Interviewer: The starting design is an 86-residue minibinder against the cell division protein ZapA from a candidate division WOR-3 bacterium.

The target is: MPDLFSNVRGKRQIRFKNMEFEIFCDKEDEAILDEVVNFVESRFKEEEERLSRMRLDIDWATVLVNVIFDVAYRYLILKKDSDKLIESVKFNIHRIDAKLGGPQNA

The binder starts as: NPLSKKEQALFDFLMSILMELAKDSRMRMLIAYLIGAVLLVFLGGGSYAVIDFRRNKNGNIDFEVELRDKKTDKIADDDSIVKVSN

The two are predicted to dock like this:
Amino acid sequence: MPDLFSNVRGKRQIRFKNMEFEIFCDKEDEAILDEVVNFVESRFKEEEERLSRMRLDIDWATVLVNVIFDVAYRYLILKKDSDKLIESVKFNIHRIDAKLGGPQNA
Amino acid sequence: NPLSKKEQALFDFLMSILMELAKDSRMRMLIAYLIGAVLLVFLGGGSYAVIDFRRNKNGNIDFEVELRDKKTDKIADDDSIVKVSN
């Protein structure tokens, strides 16, 4: 009996160089999948364009390594900025609390 | 589908970076897994794969990659199947 769920699931088809991917997900995850696919496609496309401006041919191993490092670097920067903001908020909350003499607002 | 020692070392290194990326949010986990699938297909010399993101009964997302001959139902060998779940 055919699995009816495979016919109603979200499906995307994407290509990187000569590699083709069919991606299936549950319907409730289609929006997240769209964001993920668009983000990853953009990172690979931008890197391919960057290398094309510098070279006559593209070494796809280099594209792949650079995309992985770029994505990891973006995460580290966002985490560092987020942590800095959180510490600043904590610091100012403690200052306000000390001035008002109320640990119950901590 | 054996990898050379250099290819295995490269795969292990890049996967460790991707797994670290995957720790903190569901969005980043999915990004890491998609890039990992591309890495797997590239190093394996493949040209076509099917990726399945499916919620399990615990609400977590299982991730499977199957290398295939074009758009067919024929599954490659077991070494081409990657499954990750929380």
């Amino acid at each position: 009996m055919p699995d009816l769920f495979s016919n109603v699931r979200g499906k995307r088809q994407i290509r990187f160089k000569n590699m083709e991917f069919e991606i299936f997900c549950d319907k409730e995850d289609e929006a997240i999948l769209d964001e993920v696919v668009n983000f990853v496609e953009s990172r690979f496309k931008e890197e391919e364009e960057r290398l094309s401006r510098m070279r006559l041919d593209i070494d796809w191993a280099t594209v792949l390594v650079n995309v992985i490092f770029d994505v990891a670097y973006r995460y580290l920067i966002l985490k560092k900025d987020s942590d800095k903001l959180i510490e600043s908020v904590k610091f100012n909350i403690h200052r306000i609390d000390a001035k008002l003499g109320g640990p119950q607002n901590a | 589908n054996p990898l050379s020692k250099k290819e295995q070392a490269l795969f292990d290194f890049l996967m460790s970076i991707l797994m670290e990326l995957a720790k903190d949010s569901r969005m980043r986990m999915l990004i890491a897994y998609l890039i990992g699938a591309v890495l797997l297909v590239f190093l394996g010399g493949g040209s076509y794969a099917v990726i399945d993101f499916r919620r399990n009964k615990n609400g977590n997302i299982d991730f499977e990659v199957e290398l295939r001959d074009k758009k067919t139902d024929k599954i490659a060998d077991d070494d081409s199947i990657v499954k990750v779940s929380n």

How does it sit?

Designer: Two binder helices lie against a largely hydrophobic surface that includes target Val36, Trp60, Leu64, Ile68 and Tyr75. A binder strand pairs with the target's backbone at Glu20, Glu22 and Phe24. These structures and all effects on binding are computed predictions, not measurements. Each candidate carries substitutions in the template, the best binder so far.

Interviewer: Rank p.Tyr48Lys with p.Asp78Glu against the start. Tyr48 touches target Glu20 and hydrogen-bonds to Glu22, while Asp78 has no steady contact.

Designer: Their predicted binding looks equivalent, so the start remains the template. Lys48 only grazes target Glu20. Attraction to the nearby glutamates may offset the lost packing and hydrogen bond.

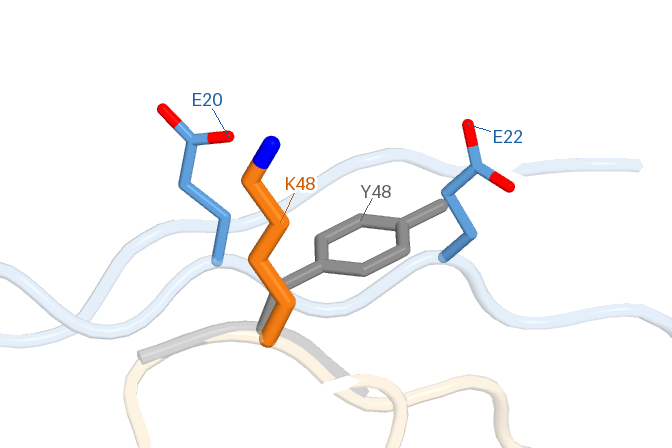
The p.Tyr48Lys site, with the old side chain gray, the new one orange, and target Glu20 and Glu22 blue. Dashes in these pictures mark polar contacts in a single prediction; the discussion ignores those that don't recur across predictions.

Interviewer: What do p.Arg28His and p.Phe42His do to modelled affinity? Arg28 rests on target Tyr75, and Phe42 on target Met19, Trp60, Ala61 and Leu64.

Designer: Predicted affinity decreases. His28 still meets target Tyr75, but His42 keeps only Met19 and Trp60. A smaller, more polar ring probably suits that hydrophobic patch less well.

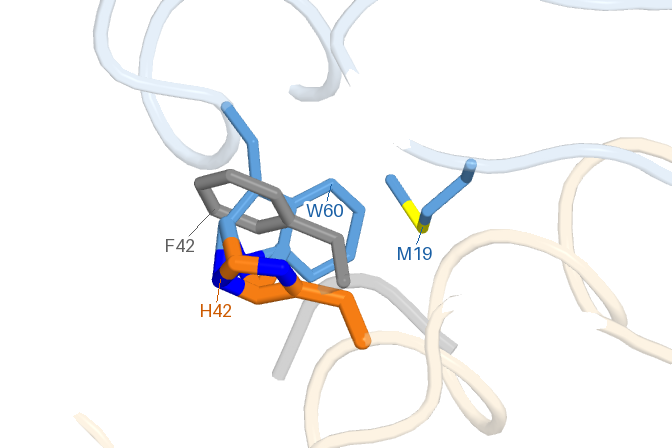
The p.Phe42His site by target Met19 and Trp60, with the old binder laid onto the new pose.

Interviewer: Which is predicted to bind more tightly, the template or p.Leu21Phe with p.Arg55Pro? Leu21 touches target Tyr75, and Arg55 forms salt bridges with target Glu28 and Asp29.

Designer: The candidate comes out ahead in the predictions and becomes the template. Binder Phe21 spans target Val71, Ala72 and Tyr75, while Pro55 touches Asp29 without the salt bridges. Broader packing may explain the gain, though neither substitution is isolated.

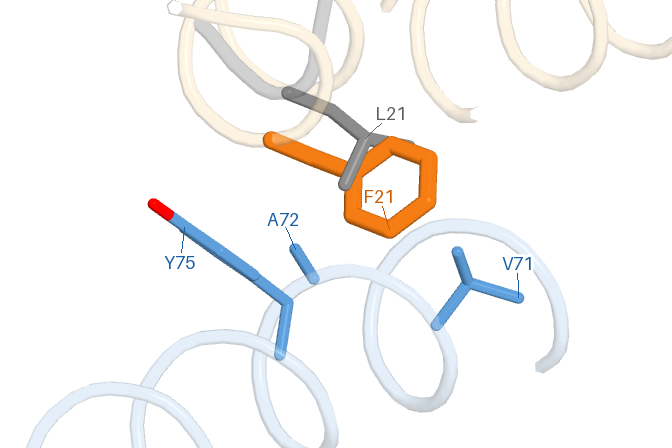
The p.Leu21Phe site beside target Val71, Ala72 and Tyr75.

Interviewer: Where does p.Phe42Met with p.Ala49Phe rank? Phe42 covers the patch around target Trp60. Ala49 pairs with the target strand and touches its Phe21.

Designer: The template is predicted to bind far more strongly. The candidate has no reliable pose, so there are no contacts to read. Phenylalanine at 49 may be too bulky for the paired strands.

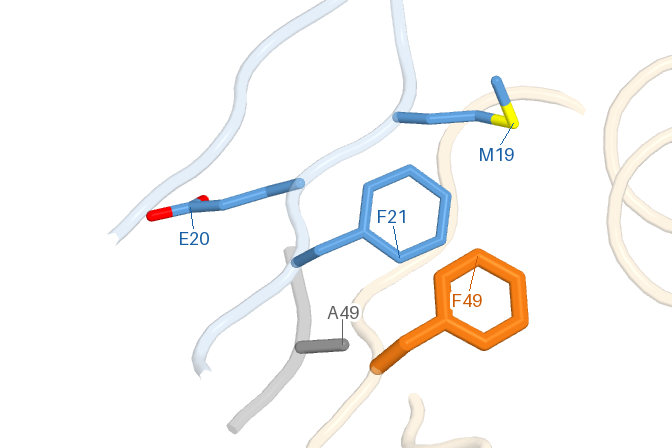
The p.Ala49Phe site with target Met19, Glu20 and Phe21.

Interviewer: Evaluate p.Phe21Ile with p.Leu39Val. Binder Phe21 lies on target Val71, Ala72 and Tyr75, and Leu39 on target Leu64.

Designer: Computed affinity falls sharply. Both new residues keep the same partners, so the contacts don't explain it. Both branch close to the backbone, which helices may tolerate poorly.

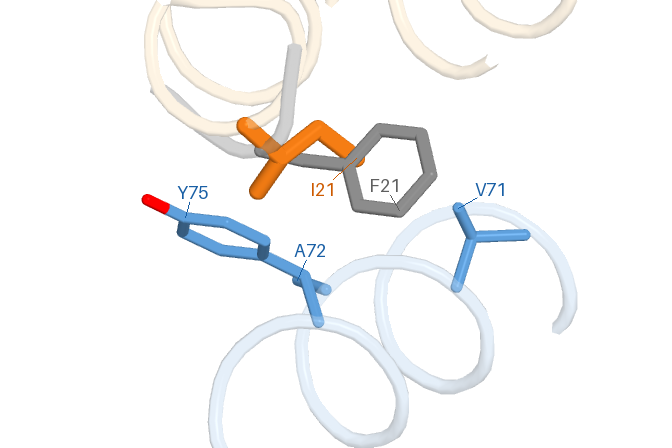
The p.Phe21Ile site against target Val71, Ala72 and Tyr75.

Interviewer: Compare p.Met29Ile plus p.Ala37Ile with the template. Met29 has no steady contact, and Ala37 just brushes target Phe21.

Designer: The candidate is expected to bind more tightly, and both substitutions carry forward. The pose shifts. Ile29 meets target Asp29, Ile32, Leu33 and Val36, while Ile37 reaches target Phe16, Met19, Phe21 and Phe44. Both plausibly help by burying hydrophobic surface from previously underused positions.

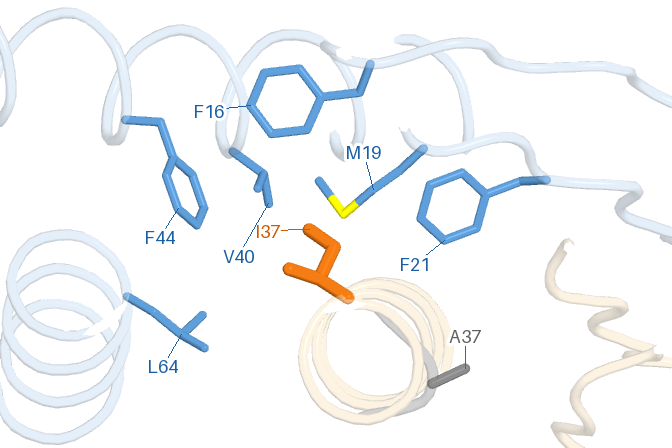
The p.Ala37Ile site among target Phe16, Met19, Phe21 and Phe44, with the old binder laid onto the new pose.

Interviewer: Rank p.Val41Tyr with p.Pro55Arg. In this pose Val41 touches target Leu64, and Pro55 has no regular partner.

Designer: The candidate appears stronger in the predictions and becomes the template. Tyr41 covers target Trp60, Ala61 and Leu64. Arg55 regains its salt bridges to target Glu28 and Asp29 and adds a backbone hydrogen bond to Asp26. Packing, charge pairing or both could be responsible.

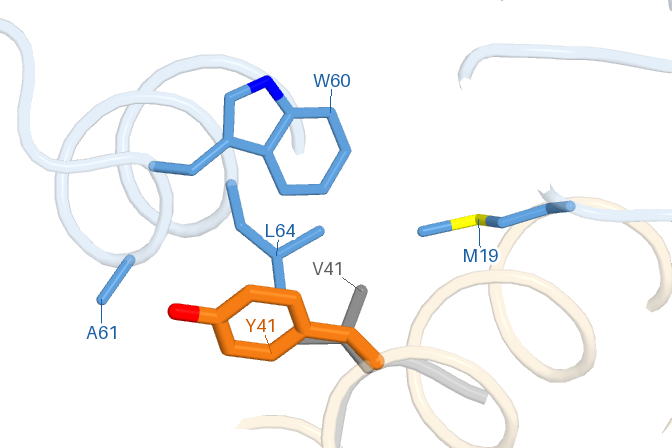
The p.Val41Tyr site near target Met19, Trp60, Ala61 and Leu64.

Interviewer: How do p.Ile17Ala and p.Tyr41Asp affect predicted affinity? Ile17 leans on target Phe69, and Tyr41 on target Trp60, Ala61 and Leu64.

Designer: Modelled affinity decreases. Ala17 loses steady contact, and Asp41 makes only a hydrogen bond to target Trp60. Binder Leu14 and Leu18 lose packing too. Reduced hydrophobic coverage by both helices is the likely cost.

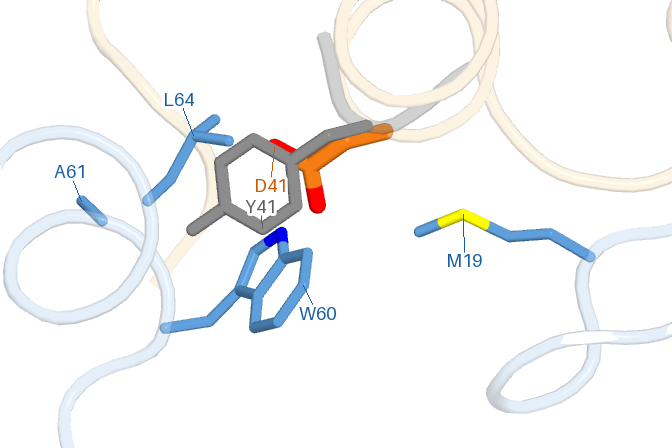
The p.Tyr41Asp site with target Trp60, Ala61 and Leu64.

Interviewer: Which is expected to bind more tightly, the template or p.Leu18Val with p.Tyr41Gln? Leu18 touches target Ile68, and Tyr41 sits on the target's Trp60 patch.

Designer: The template, by prediction. Val18 meets target Ile86 instead. Gln41 hydrogen-bonds to target Trp60 and touches it and Leu64, but binder Phe13 and Leu14 lose contacts. The polar bond apparently cannot make up for the lost packing.

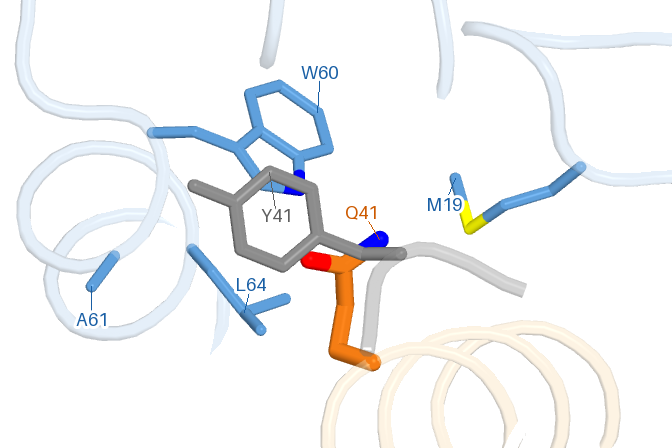
The p.Tyr41Gln site beside target Trp60, Ala61 and Leu64.

Interviewer: Rank p.Phe21Tyr with p.Phe53Leu. Binder Phe21 now touches target Ala72 and Tyr75. Phe53 lies on target Ile23 and Cys25, with backbone hydrogen bonds to Arg9 and Phe24.

Designer: The template has the stronger predicted binding. Leu53 keeps those contacts. Tyr21 gains a backbone hydrogen bond to target Tyr75 but leaves Ala72, and the first helix loses packing elsewhere. The added hydroxyl may unseat that helix.

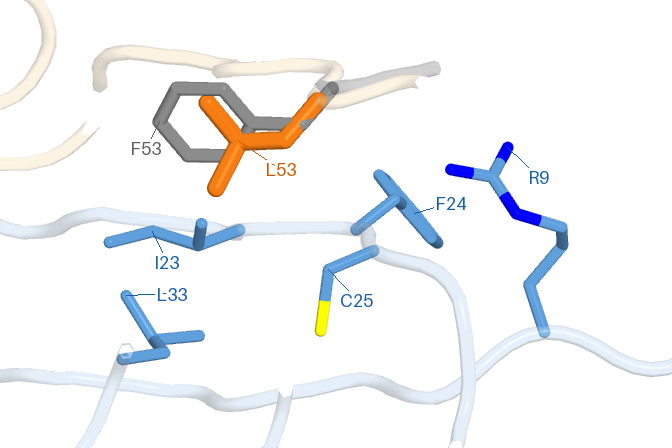
The p.Phe53Leu site with target Arg9, Ile23, Phe24 and Cys25.

Interviewer: Evaluate p.Tyr41Met with p.Asp52Tyr. Tyr41 covers target Trp60, Ala61 and Leu64, and Asp52 forms a salt bridge with target Arg9.

Designer: There is no discernible effect on predicted affinity, so the template stays. Met41 contacts target Met19, Trp60 and Leu64, and Tyr52 trades the salt bridge for packing against target Phe24. A long hydrophobic side chain seems able to stand in for the ring at 41.

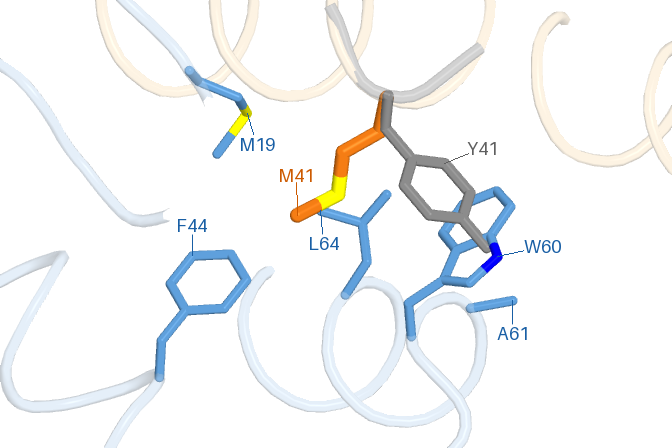
The p.Tyr41Met site among target Met19, Phe44, Trp60 and Leu64.

Interviewer: Compare p.Phe21Leu plus p.Phe53Leu with the template. The first ring touches target Ala72 and Tyr75, the second target Ile23 and Cys25.

Designer: Neither is predicted to bind more tightly, and the template stands. Leu21 keeps both partners, while Leu53 loses target Ile23 but retains Cys25 and its backbone bonds. The lower-ranked Tyr21 candidate also carries Leu53, which points to tyrosine as the liability there.

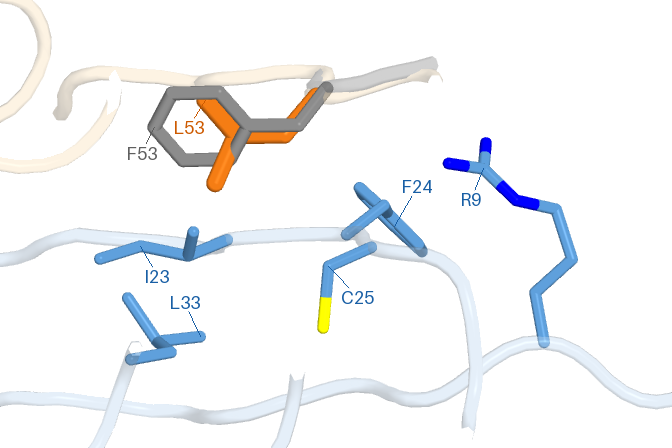
The p.Phe53Leu site near target Ile23, Cys25 and Leu33.

Interviewer: Where does p.Leu14Phe with p.Ile37Thr rank? Leu14 touches target Leu64, Val65 and Ile68. Ile37 nestles among target Phe16, Met19, Phe21, Phe44 and Trp60.

Designer: The template is modelled as binding more strongly. Phe14 keeps the same partners, though binder Ile17 leaves target Phe69. Thr37 retains only target Met19 and Phe21, and is probably too small and polar for this aromatic pocket.

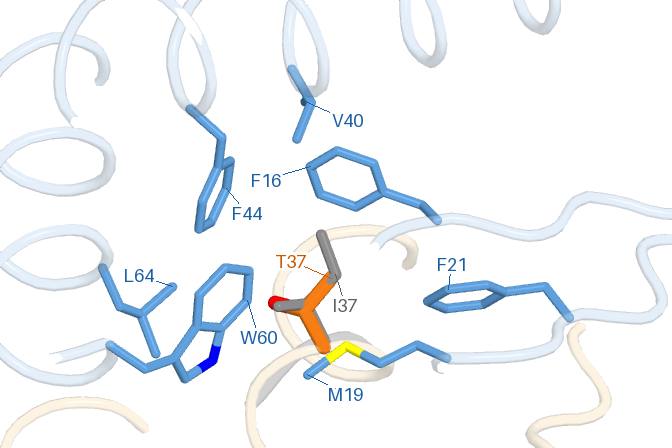
The p.Ile37Thr site among target Phe16, Met19, Phe21, Phe44 and Trp60.

Interviewer: What is the effect of p.Val38Ser with p.Ile51Thr? Val38 touches target Leu64. Ile51 pairs with the target strand and rests on its Phe21 and Ile23.

Designer: Computed affinity is about the same, so neither is kept. Ser38 only skims target Leu64 and Ile68. Thr51 loses target Phe21 but preserves Ile23 and the backbone pairing, which may matter more here.

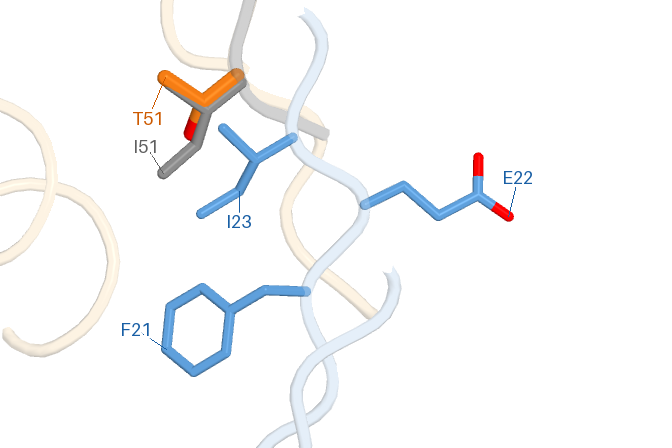
The p.Ile51Thr site alongside target Phe21, Glu22 and Ile23.

Interviewer: Which is predicted to bind more tightly, the template or p.Tyr41Val with p.Arg54Lys? Tyr41 occupies the target's Trp60 patch, and Arg54 lies against the similarly charged target Arg9.

Designer: The template, by a large computed margin. The pose shifts, Val41 moves to target Met19 and Phe21, and Lys54 scarcely reaches target Arg9. Valine is probably too short to anchor the helix at that patch, though the lysine may contribute.

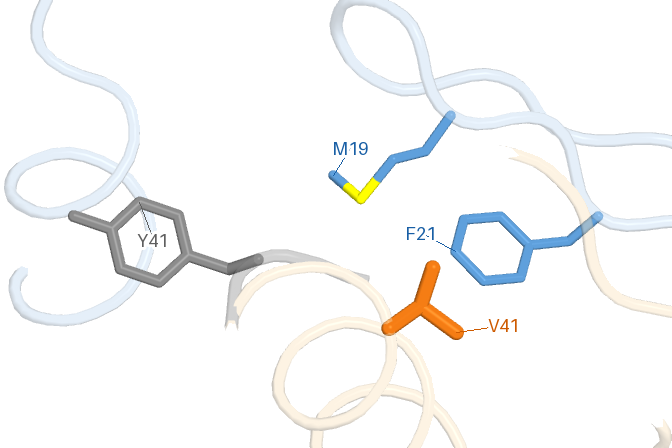
The p.Tyr41Val site by target Met19 and Phe21, with the old binder laid onto the new pose.

Interviewer: Rank p.Asp24Met with p.Ile61Glu. Asp24, in a loop, touches and hydrogen-bonds to target Tyr75. Ile61, on the second strand, grazes target Asp29.

Designer: The template is expected to bind more strongly. Met24 has only a backbone hydrogen bond to target Tyr75, and Glu61 has no steady contact. The loop may lose its hold, or the glutamate may be repelled by target Asp29.

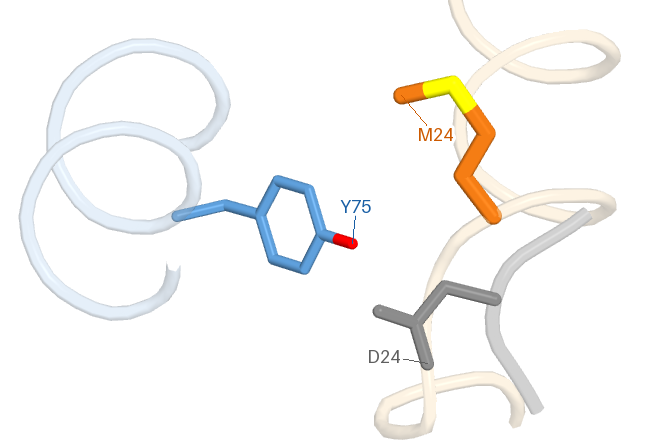
The p.Asp24Met site next to target Tyr75.

Interviewer: Evaluate p.Asp24Arg with p.Tyr33Asp. Asp24 holds target Tyr75. Tyr33 lies on target Phe21, Val37 and Val40 and hydrogen-bonds to Glu41.

Designer: Predicted affinity drops greatly, and no dependable pose emerges. Asp33 would put a negative charge among hydrophobic residues and near target Glu41. That is a plausible cause, but Arg24 could also matter.

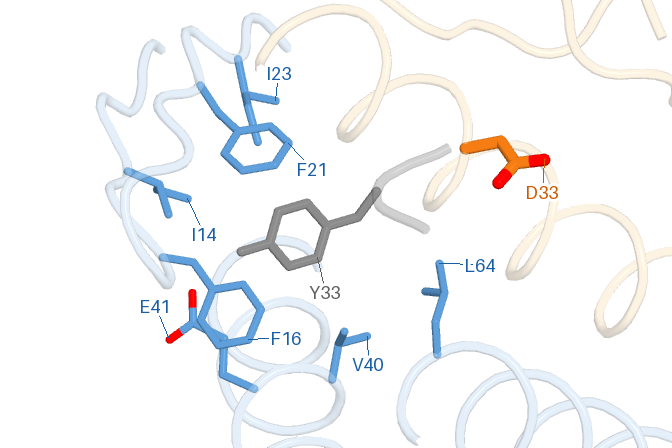
The p.Tyr33Asp site near target Phe21, Val40 and Glu41, with the candidate laid onto the earlier design's pose.

Interviewer: Compare p.Leu40Glu plus p.Phe53Tyr with the template. Leu40 touches target Met19 and Phe21, and Phe53 touches target Ile23 and Cys25.

Designer: They look equivalent in predicted binding, so the template stays. Glu40 keeps target Met19 and hydrogen-bonds to the backbone of Glu20, while Tyr53 adds target Leu33. Both sites seem to have room for a polar tip.

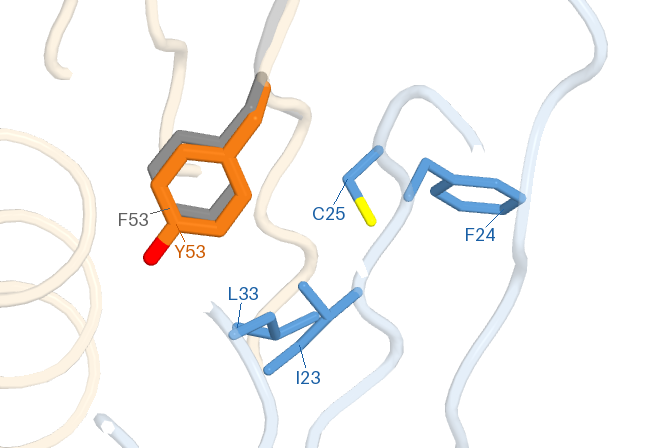
The p.Phe53Tyr site with target Ile23, Phe24, Cys25 and Leu33.

Interviewer: Which design is best overall?

Designer: The one carrying p.Leu21Phe, p.Met29Ile, p.Ala37Ile and p.Val41Tyr, with Arg55 restored. Its interface is confidently modelled, and it is predicted to bind far better than the start.

Its sequence is: NPLSKKEQALFDFLMSILMEFAKDSRMRILIAYLIGIVLLYFLGGGSYAVIDFRRNKNGNIDFEVELRDKKTDKIADDDSIVKVSN

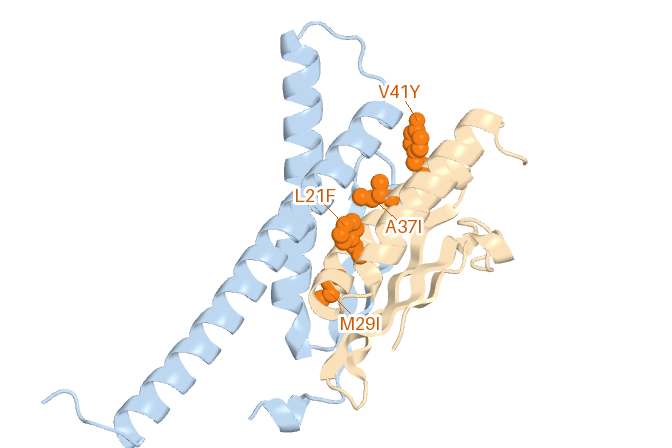
The whole final complex, with the target pale blue, the binder pale orange, and side chains that differ from the start as orange spheres.

Interviewer: What does this target want from a binder?

Designer: Substitutions come in pairs here, so single-position preferences are mostly inferences. The predictions favor broad hydrophobic coverage by the second helix: Ile29 against target Ile32, Leu33 and Val36, Tyr33 reaching target Glu41, Ile37 in the aromatic pocket, and tyrosine or methionine at 41 over target Trp60 and Leu64.

On the first helix, they favor keeping Leu14, Ile17 and Leu18, with phenylalanine or leucine at 21 and the nearby loop's Asp24 holding target Tyr75. The strand pairs through the backbone at binder positions 49, 51 and 53, and tolerates several side-chain changes. Arg55 complements target Glu28 and Asp29, although candidates improve both on losing it and on regaining it.

The predictions argue against small or polar residues at binder positions 37 and 41, aspartate at 33, tyrosine or isoleucine at 21, replacing Asp24, and probably bulk at 49.